# Side-chain edits in a minibinder against a bacterial zinc ribbon domain-containing protein

The site on this bacterial zinc ribbon domain-containing protein poses a problem of mixed chemistry. Its strands and loops expose aromatic and aliphatic side chains among charges of both signs, so a binder must cover nonpolar surface while accommodating polar neighbors. Nothing here is a binding measurement: all structures and outcomes are computed predictions.

Target sequence: MLRNVLLVGLLSLGVPTGTDAKEVRATIIDRDGNRFEVRDLKLEGQKVLFLMRGDERLKLRFREIRKIDFIGGRSEEEMPVRIKLRDGRLLVGTVYVGGGLVGYVRGARLVSFTGHTDLGKFTIPLRDVREVFFYGGVLLRRCPKCGHIFEQKDYKFCPYDGTKLELVEVDTTKIDTVRQEEAKPDTGRR

Starting binder sequence: SMARFLAETRKRGRQIEDAIDLYESGAISERHARLAIELTLLLYLNALEEIEEDDEEERRRRGER

Predicted complex (target, then binder):
């Protein structure tokens, strides 16, 4: 559930729309192994994915996702997926891959990624996707006052000065902190 | 804005009506219809959040509040 990220009090009121306006770049591998480099990637016109886990529906923003593996066979309505978040966490659940989202009188169009490649407009139904890799750094929380970066998803305010935290993209080429955190998740940190 | 809100609402309303029609005609199963409508509602709620966030940012830029 991304509710906490969206409901981070005053941050949600002060967050510039520019963060959500960023074009999303990704590599998509289809089930035949073909690779596509896609710009301005969207899923049904939005930059979010809804992951189903039992009764739970998690809204995941593309900027939080590193990779999606579509691990089931071809499903009619739900596809099992494994999602690696940019902070290193791994989520498992299902996504809706069926049709009925587009108002056609006959035959609902399947849930699809859209975007652009160097060949023009690109569309692929989710059921034909094997993998999506999202470009960009890791999204962490940073205090705009002191500059400290925090990996804890439940922090809303800087523990040192109380300033509201902001989401920032940390470059993967400057990933010593990210790699240290990825190497530490097995220690049982919360 | 109200214009974006109404456009989004009409778009999602049409999608829901289409899913209902497809179910009633036998073109999709009950489970398929339920999932499609549910995802449509989730997409709608997300779009409304984005519209509200954009409206708040515009008010802040204009010094309203």
């Amino acid at each position: 559930m991304l509710r906490n990220v969206l409901l981070v009090g005053l941050l949600s009121l002060g967050v510039p729309t520019g963060t959500d306006a960023k074009e999303v770049r990704a590599t998509i591998i289809d089930r035949d192994g073909n690779r596509f480099e896609v710009r301005d990637l969207k899923l049904e016109g939005q930059k979010v994915l809804f992951l189903m886990r039992g009764d739970e529906r998690l809204k995941l923003r593309f900027r939080e996702i590193r990779k999606i593996d579509f691990i089931g066979g071809r499903s009619e309505e739900e596809m099992p997926v494994r999602i690696k978040l940019r902070d290193g966490r791994l989520l498992v659940g299902t996504v809706y891959v069926g049709g009925g989202l587009v108002g056609y009188v006959r035959g609902a169009r399947l849930v699809s990624f859209t975007g652009h490649t160097d060949l023009g407009k690109f569309t692929i139904p989710l059921r034909d996707v094997r993998e999506v890799f999202f470009y960009g750094g890791v999204l962490l929380r940073r205090c705009p006052k002191c500059g400290h970066i925090f990996e804890q998803k439940d922090y809303k305010f800087c523990p040192y000065d109380g300033t509201k935290l902001e989401l920032v993209e940390v470059d993967t080429t400057k990933i010593d902190t990210v790699r240290q955190e990825e190497a530490k998740p097995d220690t049982g940190r919360r | 804005s109200m214009a974006r809100f109404l456009a989004e609402t009409r778009k999602r309303g049409r999608q829901i009506e289409d899913a209902i029609d497809l179910y009633e005609s036998g073109a999709i199963s009950e489970r398929h219809a339920r999932l499609a409508i549910e995802l449509t509602l989730l997409l709608y709620l997300n779009a409304l959040e984005e519209i509200e966030e954009d409206d708040e940012e515009e008010r802040r830029r204009r010094g309203e509040r």

The 65-residue binder engages mainly through its second helix, which runs from the target's Glu78 and Tyr96 across Phe50 to Gln46 and Lys59. Each variant is made from, and compared with, the current lead, initially the starting design. Edits always refer to the binder.

(1) For Leu42→Val, the predicted effect on binding is strongly unfavorable. Leu42, in helix 2, rests against the target's Phe50 and Arg57; with valine, the complex cannot be placed with confidence. Valine is shorter and less suited to a helix, either of which could matter, but no reliable contacts are available to test these ideas. Leucine stays.

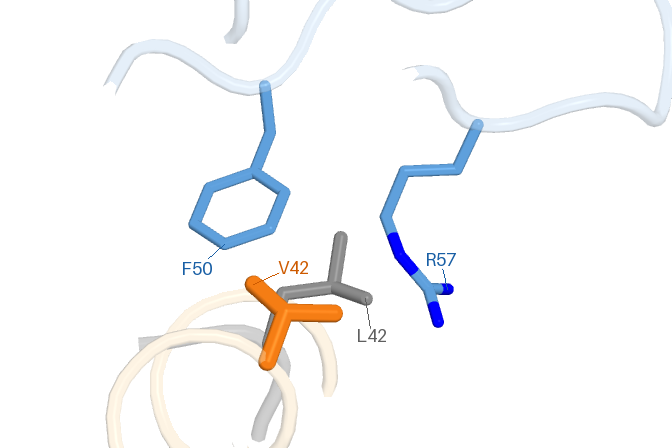
Leu42→Val beside target Phe50 and Arg57, with the old side chain in gray, the new one in orange and target residues in blue. Throughout, dashed lines are the polar contacts of just the one model drawn; the discussion ignores those that don't recur across predictions.

(2) Carrying Asn46→Ile, the binder is predicted to be greatly impaired in binding. Asn46, further along helix 2, hydrogen-bonds to target Gln46 and Lys59. Isoleucine lies against target Gln46, Val48 and Phe50 but can form neither bond. The binder moves and gains contacts through helix 1, while its Glu49 loses a salt bridge to target Lys59. Nonpolar contact appears to be a poor substitute for this polar network, and the edit is dropped.

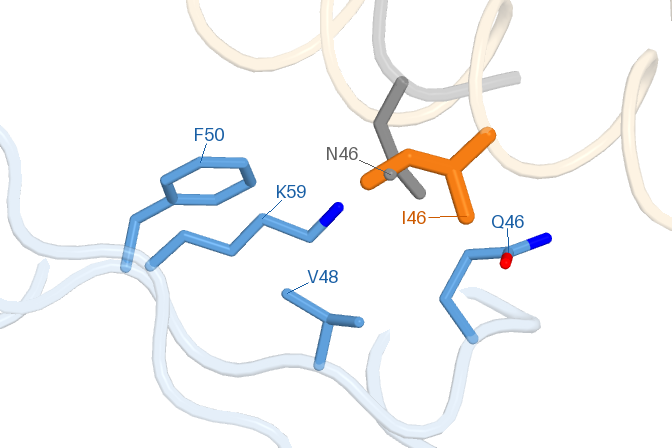
Asn46→Ile with target Gln46, Val48, Phe50 and Lys59.

(3) What Ala27→Arg does to modelled binding is improve it. Ala27, in the loop between the helices, has no persistent contact with the target. Arginine just grazes target Gly100, Leu101 and Val105, and the pose changes. Such light contacts do not explain the gain well, so the repositioning may contribute. This variant becomes the current lead.

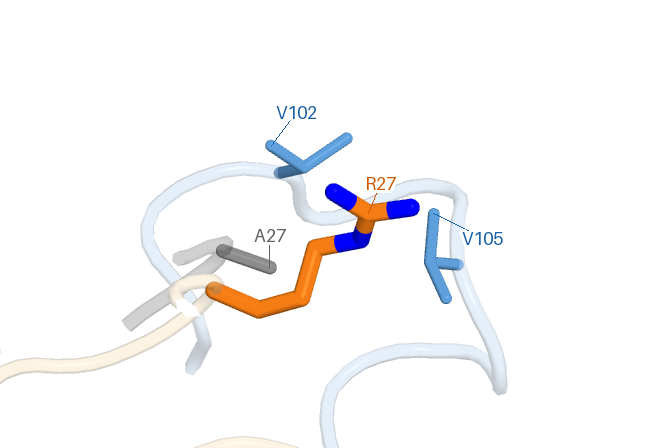
Ala27→Arg with target Val102 and Val105.

(4) The computed effect of Leu22→Arg on binding is unfavorable. Leu22, in helix 1, has no stable target partner in the current lead. Arginine brushes target Gly100, the binder shifts, and its Gln15 meets target Leu101. The contacts leave the decline unexplained, although leucine may help hold the two helices together. The edit is not kept.

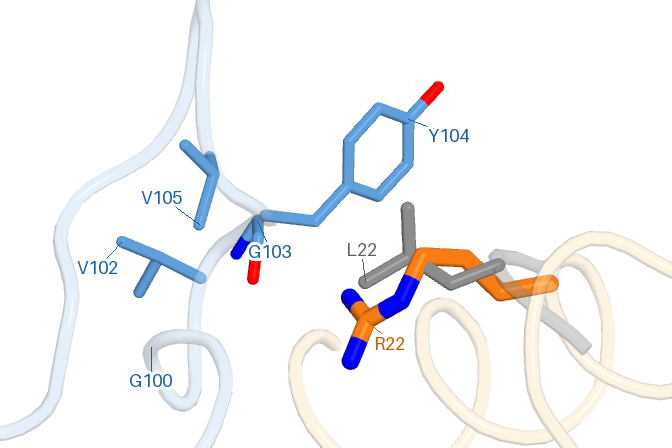
Leu22→Arg beside the target segment from Gly100 to Val105.

(5) With Arg12→Lys, Ala36→Val and Glu38→Met together, the binder is expected to bind far more weakly than the current lead. In helix 1, position 12 goes from glancing contact with target Glu44 and Gln46 to Gln46 alone. In helix 2, Val36 sits against target Tyr96 as alanine does, while Met38 gives up the salt bridge to target Arg57 and scarcely reaches it. The pose also moves. No single edit can be blamed, and all three are discarded.

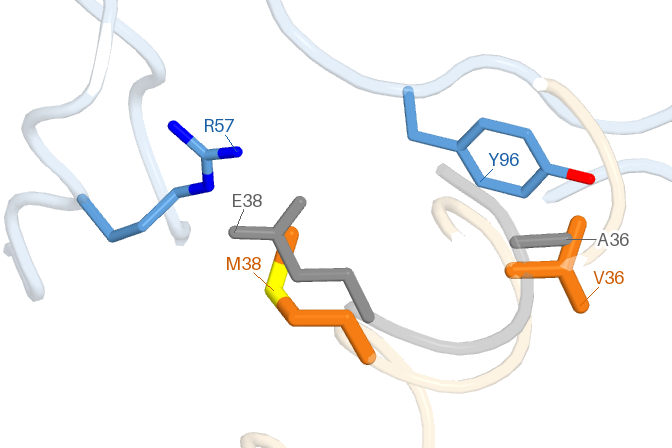
Ala36→Val and Glu38→Met with target Arg57 and Tyr96.

(6) Leu39→Tyr improves predicted binding. Leu39, midway along helix 2, lies on target Phe50 and Tyr96. Tyrosine keeps both and extends to Glu44 and Val111, although the binder's Leu43 loses touch with Phe50. The larger ring plausibly covers this aromatic patch more fully, with a hydroxyl that suits its polar edge. Tyr39 joins Arg27 in the current lead.

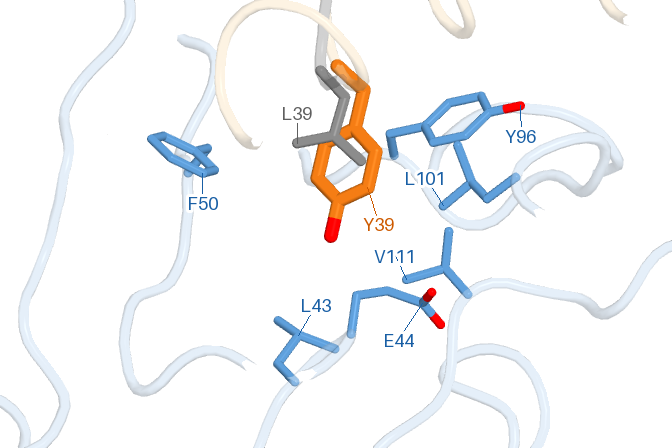
Leu39→Tyr among target Leu43, Glu44, Phe50, Tyr96, Leu101 and Val111.

(7) For Leu43→Gly, the modelled effect on binding is heavily unfavorable. The binder's Leu43 nestles against target Glu44 and Gln46 and forms a backbone hydrogen bond to the latter. Glycine preserves only that bond. The pose shifts, separating binder Leu35 from target Met52 and pairing binder Glu53 with target Arg61. Lost packing and a more flexible helix are both likely costs, and leucine is retained.

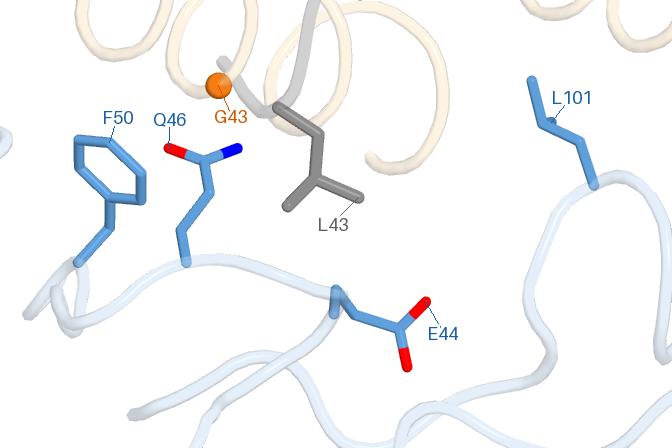
Leu43→Gly with target Glu44, Gln46, Phe50 and Leu101.

(8) Carrying Glu53→Arg, the binder is essentially unchanged in predicted binding. Glu53, late in helix 2, makes no lasting target contact. Arginine reaches target Thr19 but also approaches the like charge of target Arg61. These effects may cancel, or both may be minor at the periphery. The current lead stands.

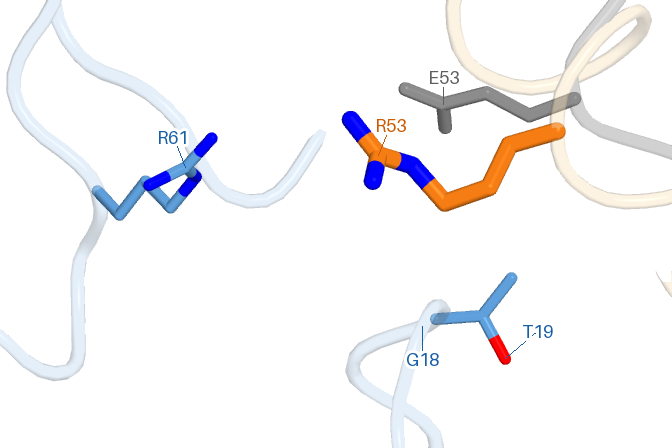
Glu53→Arg with target Gly18, Thr19 and Arg61.

(9) What Arg27→Glu, Leu42→Ser and Asn46→Ser jointly do to computed binding is reduce it sharply. Glu27 removes a close approach of like charges with target Arg106 and touches Val105. Ser42 still meets target Phe50 and adds a hydrogen bond to Arg57. Ser46 keeps the hydrogen bonds to target Gln46 and Lys59 but not asparagine's packing on them and Val48. Binder Leu35 and Glu38 also lose packing on target Met52 and Arg57, respectively. Hydrogen bonds may be unable to compensate for smaller side chains, though the edits cannot be separated. None is kept.

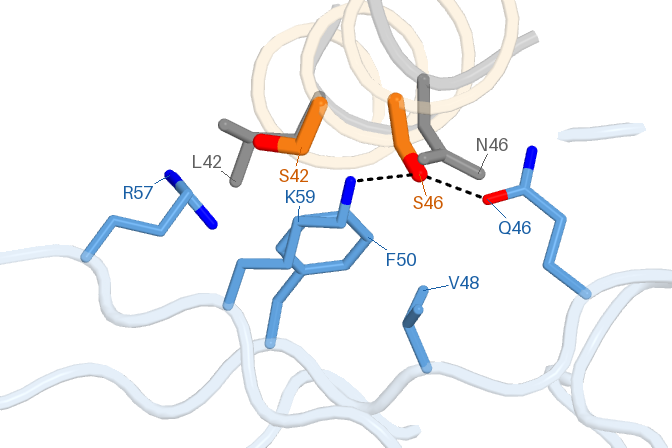
Asn46→Ser and Leu42→Ser with target Gln46, Val48, Phe50, Arg57 and Lys59.

(10) The predicted effect of Arg27→Tyr on binding is negligible. In the current lead, this loop arginine sits near target Arg106, whereas tyrosine finds no regular partner. The earlier gain over alanine therefore seems not to require a positive charge. Arg27 stays.

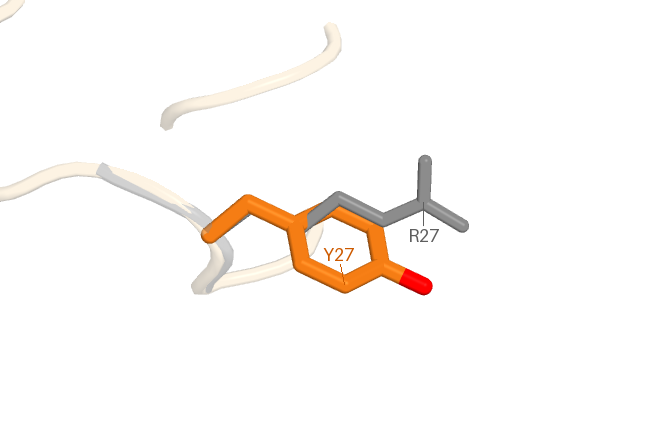
Arg27→Tyr, with the old binder laid onto the new pose and no target residue near enough to draw.

(11) With Asp18→Glu, Ala36→Met and Glu53→Arg, the binder is improved in modelled binding. Glu18, in helix 1, just reaches target Arg109, where aspartate has no steady partner. Met36 keeps alanine's contact with target Tyr96 and adds Ala108, as suits a long, flexible, nonpolar side chain. Position 53 makes no sustained contact before or after. Since Glu53→Arg alone is neutral, the other two edits are the likelier contributors, but neither is isolated. All three enter the current lead.

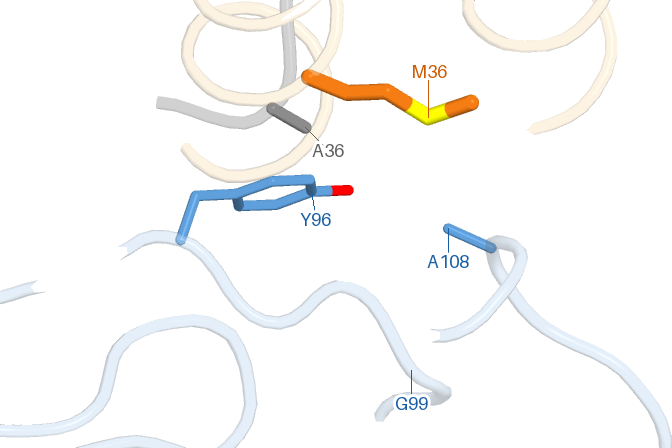
Ala36→Met with target Tyr96, Gly99 and Ala108.

(12) Arg61→Phe does essentially nothing to predicted binding. Neither side chain, near the binder's C terminus, engages the target consistently, which probably accounts for the tolerance. Binder Leu43 regains contact with target Phe50 without evident benefit. The edit is not adopted.

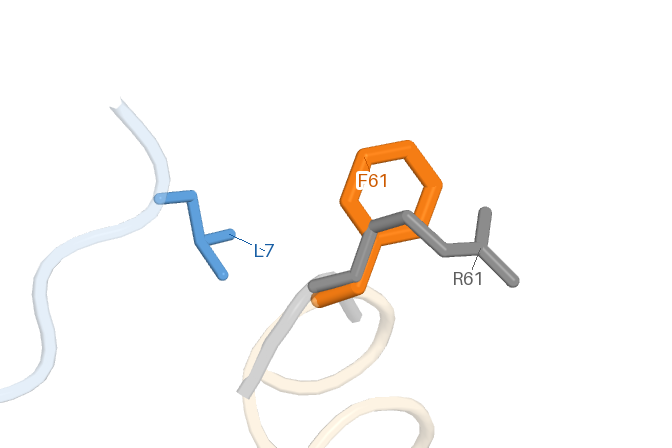
Arg61→Phe near target Leu7, with the old binder laid onto the new pose.

(13) For Arg27→Lys, His32→Arg and Leu35→Met together, the computed effect on binding is unfavorable. Lys27 leaves the vicinity of target Arg106 and skims Val102. His32, early in helix 2, fits against target Glu77, Tyr96, Gly98 and Gly99 and hydrogen-bonds to Tyr96; arginine retains only the Glu77 packing and bonds to the Gly99 backbone instead. Met35 keeps target Glu78 and Tyr96 but trades Met52 for Glu77, and binder Met36 loses target Ala108. A looser fit around Tyr96 is a plausible cause, without singling out one edit. The current lead is unchanged.

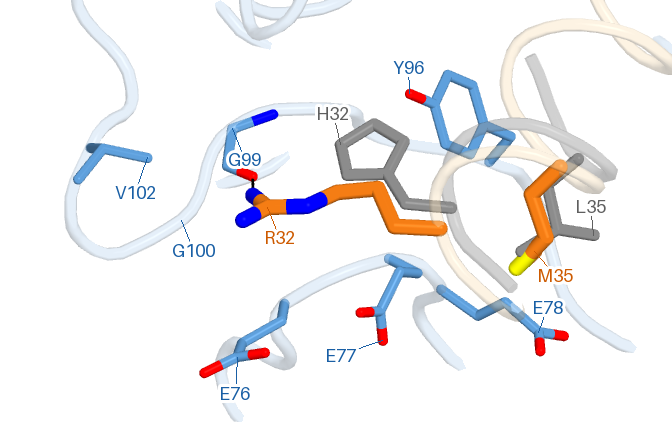
His32→Arg and Leu35→Met with target Glu76, Glu77, Glu78, Tyr96, Gly99, Gly100 and Val102.

(14) Carrying Gly26→Ile, Glu38→Val and Leu42→Tyr, the binder is impaired in predicted binding. Loop position 26 stays clear of the target, and Val38 abandons both packing and the salt bridge with target Arg57. Tyr42 keeps target Phe50 and adds packing and a hydrogen bond with Arg57, while binder Leu43 again meets Phe50. Replacing a loop glycine or placing valine in a helix could strain the binder, but the cause is unresolved. The edits are set aside.

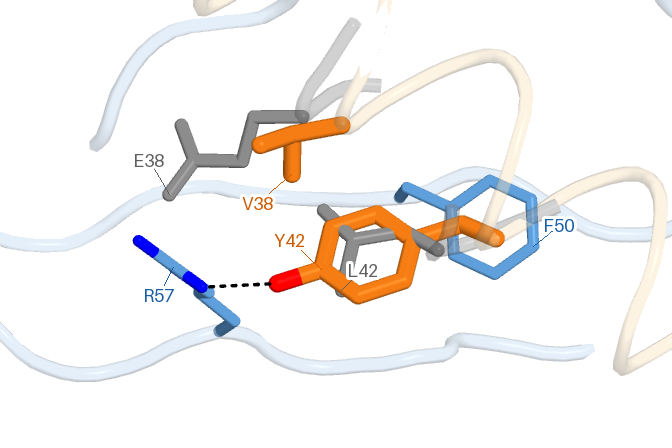
Leu42→Tyr and Glu38→Val with target Phe50 and Arg57.

(15) What Tyr39→Arg does to modelled binding is reduce it greatly. Arginine forms a salt bridge with target Glu44 and still touches Tyr96, but relinquishes Phe50 and Val111. As the pose shifts, binder Leu22 and Asn46 lose packing on target Gly107 and Gln46, respectively. Given that leucine and tyrosine both fare better, this position appears to need nonpolar coverage more than an ion pair. Tyr39 remains.

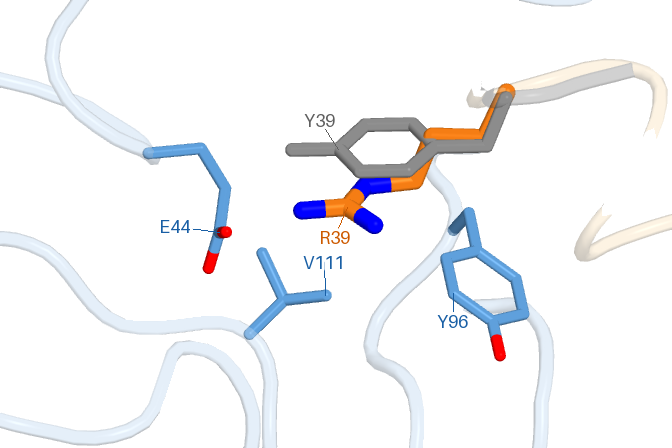
Tyr39→Arg with target Glu44, Tyr96 and Val111, the old binder laid onto the new pose.

(16) The expected effect of Glu38→Ser on binding is close to null. Glutamate lies along target Arg57 and forms a salt bridge with it, whereas serine hardly reaches it. The ion pair thus seems dispensable, perhaps because water competes for both charges, and its loss alone is unlikely to explain variants 5 and 14. The current lead keeps Glu38.

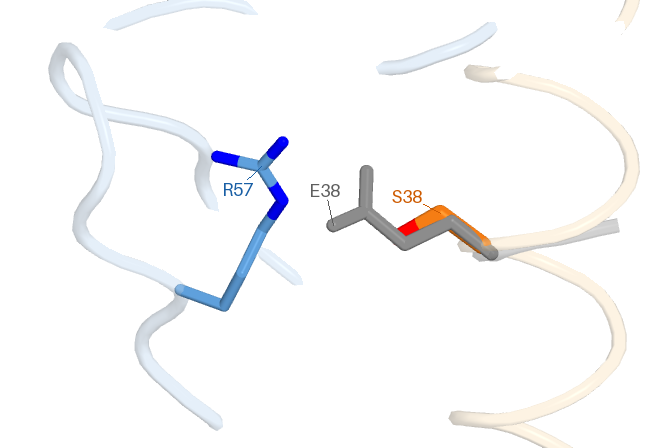
Glu38→Ser with target Arg57.

(17) With Arg61→Lys, the binder is about unchanged in predicted binding. The edit conserves charge near the end of helix 2, and neither residue holds a target contact. As with phenylalanine, the position appears indifferent, and arginine is retained.

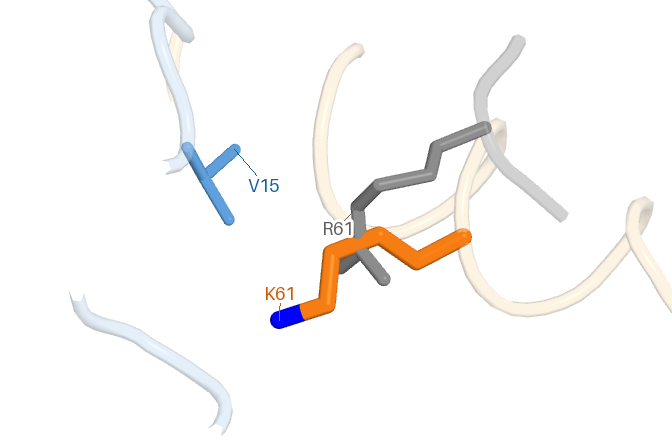
Arg61→Lys with target Val15.

The best design overall is variant 11, which carries Asp18→Glu, Ala27→Arg, Ala36→Met, Leu39→Tyr and Glu53→Arg. It is predicted to bind far better than the starting design, and its interface is modelled with confidence.

Final binder sequence: SMARFLAETRKRGRQIEEAIDLYESGRISERHARLMIEYTLLLYLNALEEIERDDEEERRRRGER

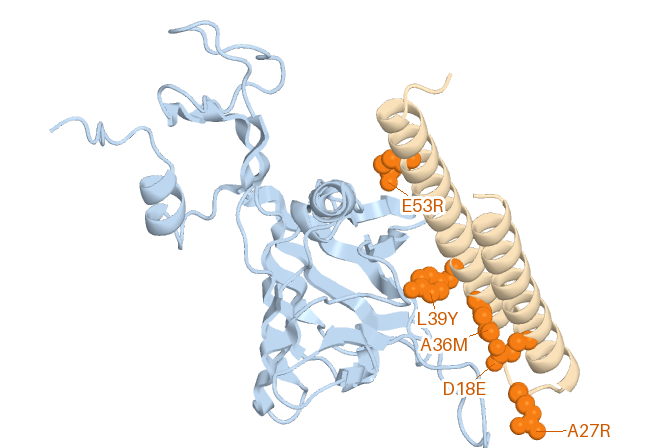
The final complex, with the target in pale blue, the binder in pale orange and side chains that differ from the start as orange spheres.

For this target, the predictions favor a helix that covers Phe50 and Tyr96 with substantial, mostly nonpolar side chains. Binder position 39 does best with tyrosine, which spans both rings, and leucine is favored at 42 and 43. Position 46 favors asparagine, which combines packing with hydrogen bonds to target Gln46 and Lys59. His32, Leu35 and Met36 surround target Tyr96 in the best design, although they are tested only in combinations. Binder Arg31 and Glu49 add salt bridges to target Glu78 and Lys59, whose importance is untested.

Away from this core, the predictions favor leucine over arginine at binder position 22 and arginine over alanine at 27, where tyrosine serves about equally. Positions 38, 53 and 61 tolerate the single edits tried. They disfavor shortening the side chains at 42 or 43, making 46 purely nonpolar, and exchanging the ring at 39 for a charge, even one that gains a salt bridge.